Client: My target is a DUF1330 domain-containing protein from Actinomycetota: MAAYLVGIQTIVDSDALNRYIKAALPSMSEFGAKPLAVDLHAEVLEGTQKPPGSRVVIVEFESKEKLLAWYNSDGYQIAMRERVGALDGFALIADGLPT

The starting binder is a nanobody, numbered sequentially rather than by an antibody scheme: EVQLVESGGGLVQAGGSLRLSCAASGSDDVFYESRWYRQAPGKQRELVASILLGLTTKYVDSVKGRFTISRDNAENTLYLQMNSLKPEDTAVYYCWDSPAVNPDDYYWGQGTQVTVSS

The two are predicted to dock like this:
Amino acid sequence: MAAYLVGIQTIVDSDALNRYIKAALPSMSEFGAKPLAVDLHAEVLEGTQKPPGSRVVIVEFESKEKLLAWYNSDGYQIAMRERVGALDGFALIADGLPT
Amino acid sequence: EVQLVESGGGLVQAGGSLRLSCAASGSDDVFYESRWYRQAPGKQRELVASILLGLTTKYVDSVKGRFTISRDNAENTLYLQMNSLKPEDTAVYYCWDSPAVNPDDYYWGQGTQVTVSS
């Protein structure tokens, strides 16, 4: 059952974000991350609550176990050091439908 | 400013192979999406292949199984491996890159000629 990393964020420091993405790519490849969307201008379709930003990132993993293994990996955690101050907002996990 | 430079084009017989390269100079940017386009004489430029964050690939149906897009992140170079070439693949091939931190921006290469003779 696939799992999805969903980031909803504002860019605070573009140079830091570039370094973070560059540092994260090897671990994403290692753990089979599949980017599905990167949208800087995501729109609220309905609702009155404001999201923390309009940057929406969706990344598919083959399972929640793989996603968590990636997130906790040494490779990704090193990349996370570059992310400090780059983004505000959150990232969450959503389970995919059974296939 | 980022400059994209294609290379690897040339004349090849049908059934042959070529590998196109696109080097991004003047930048250490990570690219969100990279594409190869082609334009044959008298035709509109068409998408051939794309790669998202160096990971997810897409191809136009006419090249599936014959062409492979890839990116070497260490060299910051985009590739198009073209196998089993046909005369209808004759075109100028252009690379296109969009930076990950600002995917509203994009850059075009100058193009490289590929000519496939029968």

Where do they meet?

Consultant: The site spans a helical stretch of the target, including Leu17, Asn18, Ile21, Lys22, Met28 and Ser29, and the strand and loop residues from Ala33 to His41. The nanobody's CDR1 mainly faces the helix, CDR2 lies around the target's Pro35, and CDR3 reaches both the helix and His41. Every structure and binding outcome here is computed, not measured.

Client: Each round mutates the parent, the best design so far. True or false: the D104H variant is predicted to outperform the starting binder.

Consultant: False, it is predicted to underperform. Asp104 in CDR3 hydrogen-bonds to the target's His41, whereas His104 only rests against it. A carboxylate probably makes the better partner for that imidazole ring.

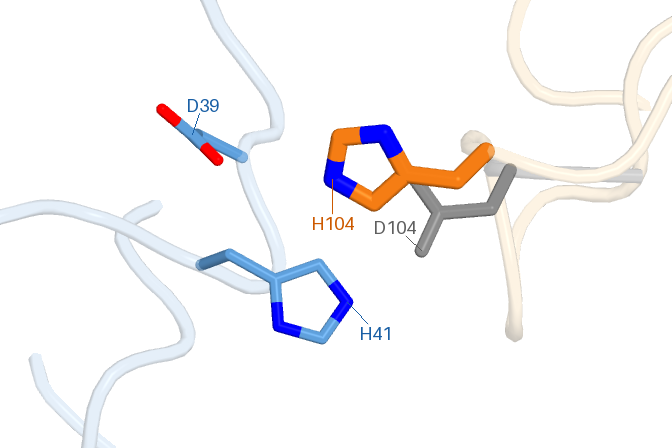
D104H beside the target's Asp39 and His41, with the old side chain gray, the new one orange and target residues blue. The close-ups each come from a single predicted structure, whose polar contacts are dashed; some don't hold up in repeat predictions, and the text doesn't count them.

Client: Hypothetically, would D28N with L53P make binding worse or better?

Consultant: Far worse, by prediction. The binder's Asp28 has a salt bridge to the target's Lys22 and a backbone hydrogen bond to Asn18, while Leu53 lies against Pro35. The variant has no reliable pose. Asparagine removes the charge and proline may distort CDR2, but their effects can't be separated.

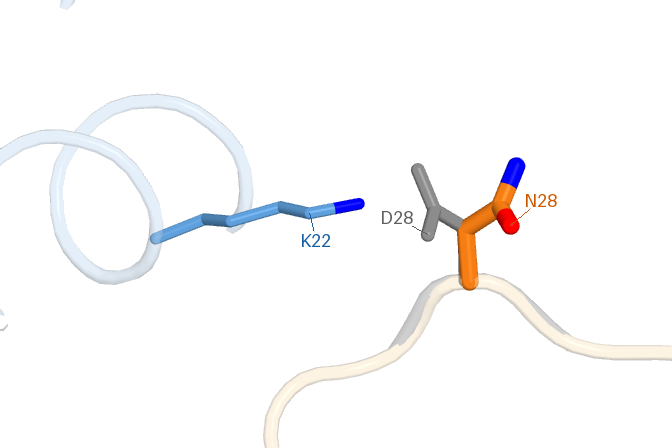
D28N with the target's Lys22.

Client: State whether V30E is expected to be favourable or unfavourable for binding.

Consultant: Unfavourable in the model. Like Val30, the binder's Glu30 keeps a backbone hydrogen bond to the target's Asn18 and sits against Ile21 and Lys22. The contacts don't explain the loss, though partly burying a charge beside Ile21 may be costly.

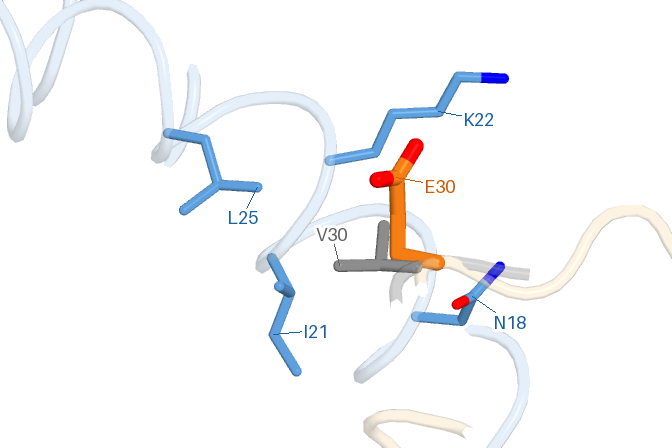
V30E with the target's Asn18, Ile21, Lys22 and Leu25.

Client: Is the predicted effect of D28E on affinity positive, negative, or null?

Consultant: Null. Glutamate preserves both the salt bridge to the target's Lys22 and the backbone bond to Asn18. This CDR1 position seems to accept either length of acidic side chain. The parent stays.

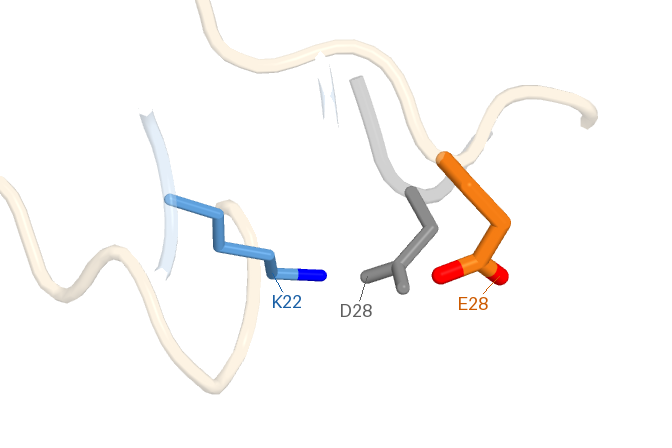
D28E with the target's Lys22.

Client: True or false: L52I with P99D would beat the parent in predicted binding.

Consultant: False, the two would roughly tie. In CDR2, isoleucine covers the target's Pro35 as leucine does, a like-for-like hydrophobic exchange. Position 99 in CDR3 has no lasting contact with the target as either proline or aspartate.

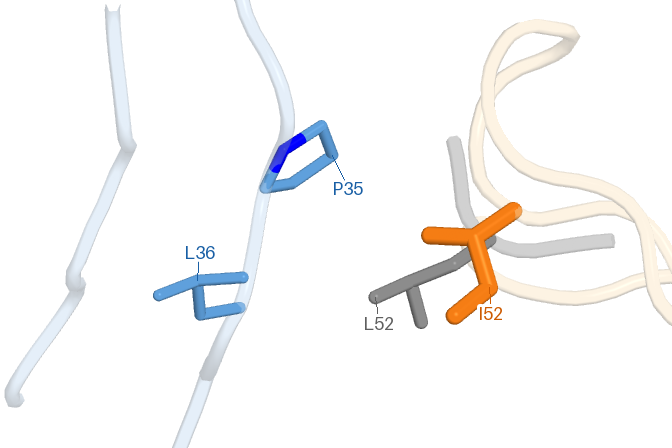
L52I with the target's Pro35 and Leu36.

Client: Would L52M alone make the modelled binding worse or better?

Consultant: Neither. Flexible Met52 loses the steady contact that Leu52 has with the target's Pro35, without an evident penalty. That contact may matter little while the binder's Leu53 and Leu55 also touch the proline.

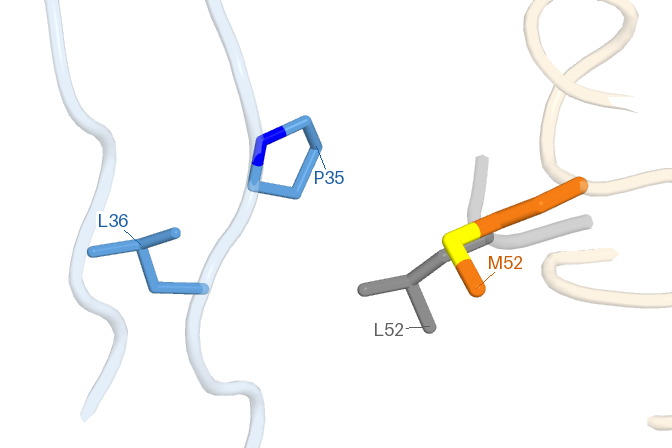
L52M with the target's Pro35 and Leu36.

Client: Is T56I with N102R predicted to be favourable or unfavourable?

Consultant: Neither; it looks neutral. Ile56 in CDR2 leans on the target's Lys34 just as threonine does, and Arg102 in CDR3 only grazes Leu40, like the asparagine it replaces. Neither the added hydrophobicity nor the charge finds a new partner.

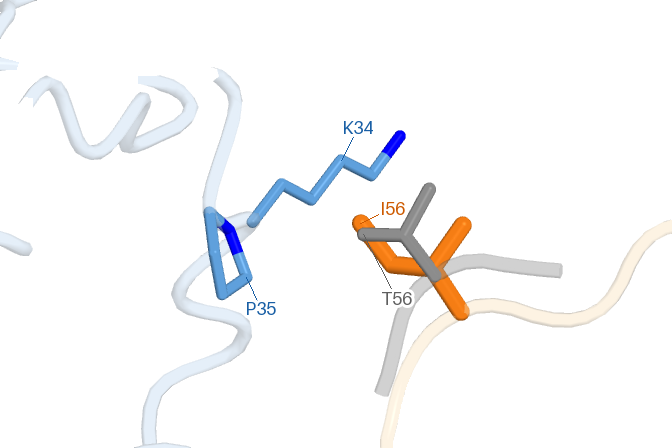
T56I with the target's Lys34 and Pro35.

Client: What about V30N with T56D: a positive, negative, or null effect on affinity?

Consultant: Strongly negative, as computed. The parent's Val30 meets the target's Ile21 and Lys22, and Thr56 meets Lys34, but the variant can't be placed with confidence. A polar residue against Ile21 would fit the earlier V30E loss, though Asp56 could also be responsible.

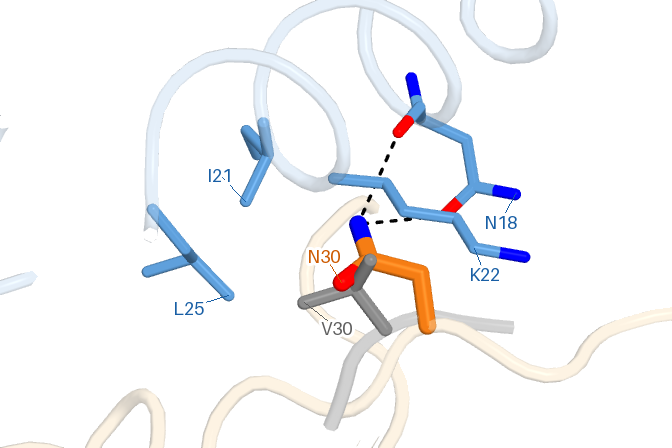
V30N with the target's Asn18, Ile21, Lys22 and Leu25.

Client: True or false: T56E with V101F is expected to outperform the parent.

Consultant: False, it is expected to underperform. Val101 in CDR3 nestles against the target's Leu17 and Asn18, and Thr56 against Lys34; with both replaced, the pose is uncertain. The phenyl ring may crowd the helix. This is also another loss involving an acid at 56, despite the nearby lysine, but neither acid is tested alone.

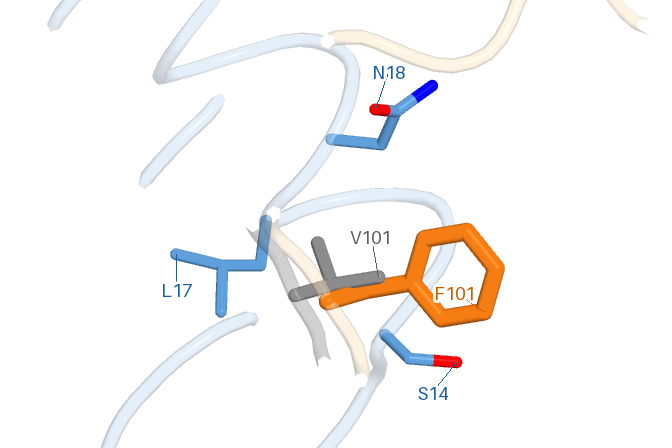
V101F with the target's Ser14, Leu17 and Asn18.

Client: Hypothetically, would L55H with P103W make it a worse binder or a better one?

Consultant: Worse, the prediction says. Leu55 in CDR2 touches the target's Met28, Ser29 and Pro35, and Pro103 in CDR3 touches Leu40. No dependable pose emerges for the variant. Histidine is more polar than leucine, and tryptophan swaps a small, rigid residue for a bulky one, so either could be the cause.

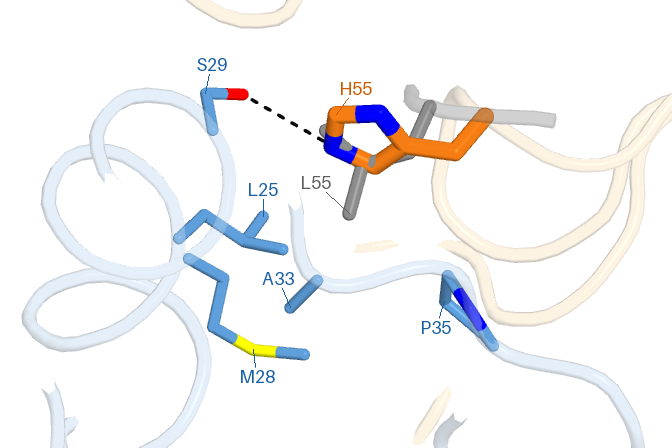
L55H with the target's Leu25, Met28, Ser29, Ala33 and Pro35.

Client: State whether L55V is favourable or unfavourable in the model.

Consultant: Neither, it comes out about level. The shorter valine no longer holds contact with the target's Met28, Ser29 or Pro35, which suggests leucine gains little from touching them.

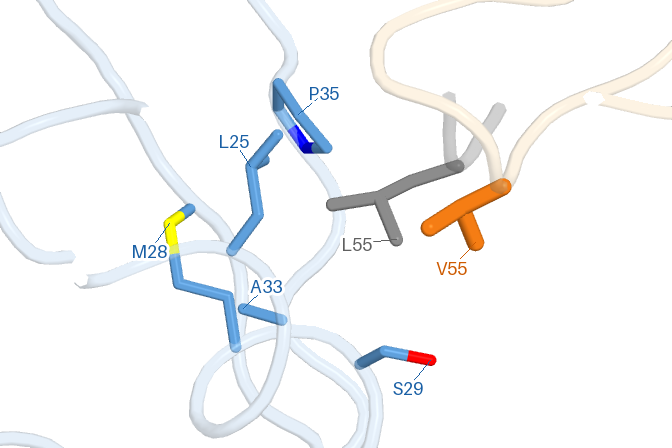
L55V with the target's Leu25, Met28, Ser29, Ala33 and Pro35.

Client: Is the expected effect of L53R on affinity positive, negative, or null?

Consultant: Negative, and by a large margin. Leu53 in CDR2 sits against the target's Pro35, and arginine leaves no trustworthy pose. A long, charged side chain probably suits this hydrophobic spot poorly. Since this mutation stands alone, it shows that position 53 is sensitive, consistent with the earlier pair containing L53P.

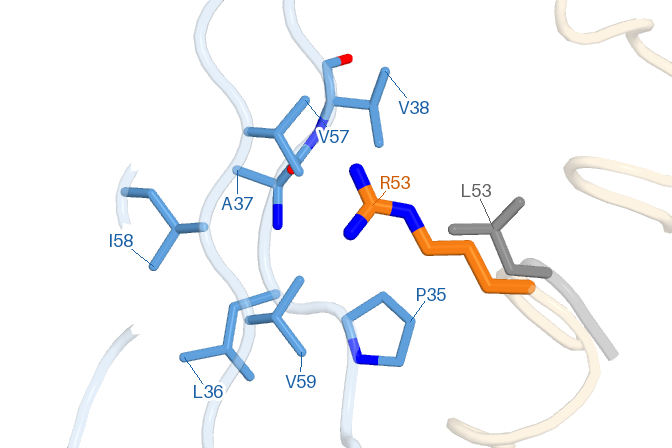
L53R laid onto the parent's pose, with the target's Pro35 to Val38 and Val57 to Val59.

Client: True or false: the L55Y variant would outperform the parent in predicted binding.

Consultant: True, it would. Where leucine touches the target's Met28, Ser29 and Pro35, tyrosine lies against Ser29, Ala33 and Pro35 and hydrogen-bonds to the Ala33 backbone. The gain plausibly comes from combining a broad ring with a polar anchor, which neither leucine nor valine offers. This variant becomes the parent.

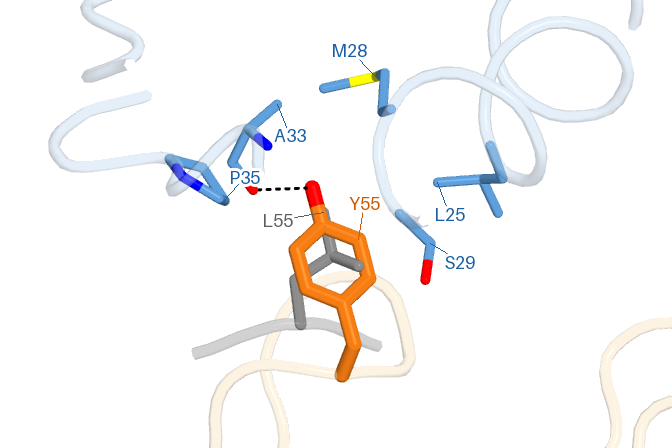
L55Y with the target's Leu25, Met28, Ser29, Ala33 and Pro35.

Client: On that parent, would Y32L make binding worse or better?

Consultant: Better, in the prediction. Both tyrosine and leucine at this CDR1 position rest on the target's Val38, so the contacts alone don't explain it. A smaller, purely aliphatic side chain may fit the valine more comfortably. The parent now carries L55Y and Y32L.

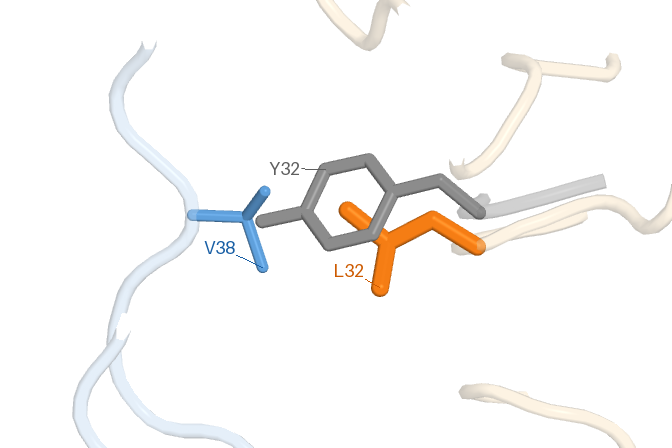
Y32L with the target's Val38.

Client: Is V101Y expected to be favourable or unfavourable for binding?

Consultant: Unfavourable, as modelled. Tyr101 touches the target's Ser14, Leu17 and Asn18, just as Val101 does in this parent, so the extra bulk finds no new partner. Together with the pair containing V101F, this suggests an aromatic ring fits poorly against the helix here. Valine stays.

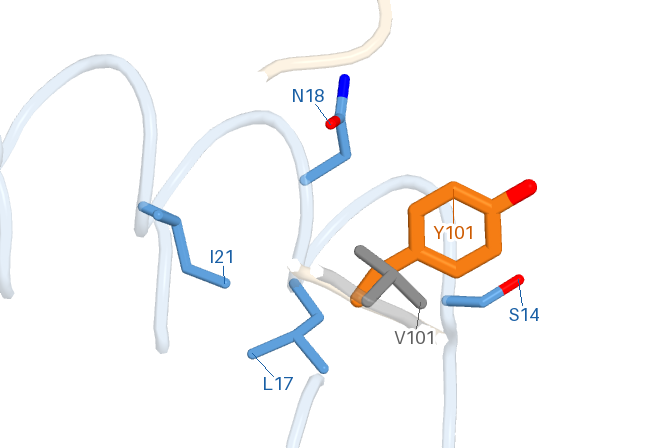
V101Y with the target's Ser14, Leu17, Asn18 and Ile21.

Client: Is the computed effect of D29M with D105I on affinity positive, negative, or null?

Consultant: Positive. Yet Met29 in CDR1 only brushes the target's Asn18, as aspartate does, and position 105 in CDR3 has no steady contact before or after. Elsewhere, the binder's Val30 gains packing against Asn18 and loses Leu25, while Val101 loses Ser14. Removing the negative charges may let the loops settle differently, but the contacts give no clear explanation, and neither mutation can take the credit alone. Both are kept.

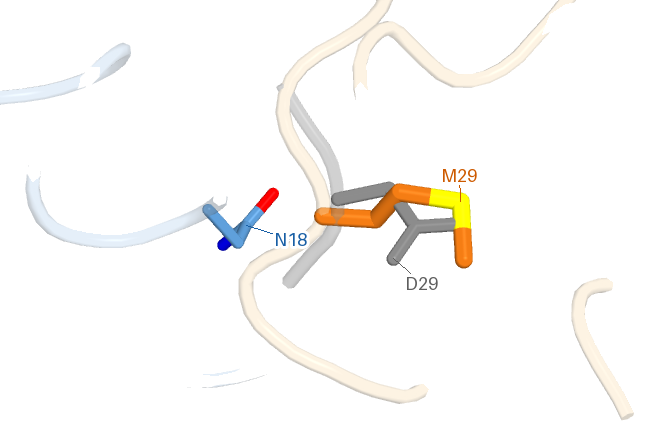
D29M with the target's Asn18.

Client: Which design is best overall?

Consultant: The one carrying D29M, Y32L, L55Y and D105I, predicted to bind far better than the start and with a confidently modelled interface: EVQLVESGGGLVQAGGSLRLSCAASGSDMVFLESRWYRQAPGKQRELVASILLGYTTKYVDSVKGRFTISRDNAENTLYLQMNSLKPEDTAVYYCWDSPAVNPDIYYWGQGTQVTVSS

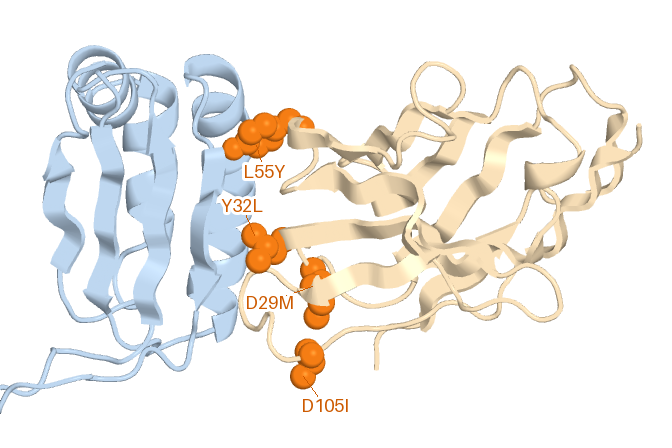
The whole final complex, with the target pale blue, the binder pale orange and side chains that differ from the start as orange spheres.

Client: So what does this target want from a binder?

Consultant: Along the target's helix, the predictions favour an acid at binder position 28 for Lys22, and valine at 30 against Ile21 and at 101 against Leu17 and Asn18. The backbone at 28 and 30 also hydrogen-bonds to Asn18.

In CDR2, they favour leucine at 53, which in the final model meets the target's Leu25 and Pro35, and tyrosine at 55, which there covers Met28, Ser29 and Ala33 and bonds to the Ala33 backbone. Position 52 tolerates leucine, isoleucine or methionine. Further along the target, they favour binder Leu32 against Val38 and Asp104 for His41, with Pro103 retained against Val38 and Leu40. At the edges, Met29 and Ile105 are preferred as a pair over the aspartates.

The predictions argue against arginine at 53 most clearly, and also against glutamate at 30, tyrosine at 101 and histidine at 104. The other losses, including proline at 53 and acids at 56, come only from paired mutations and are less certain guides.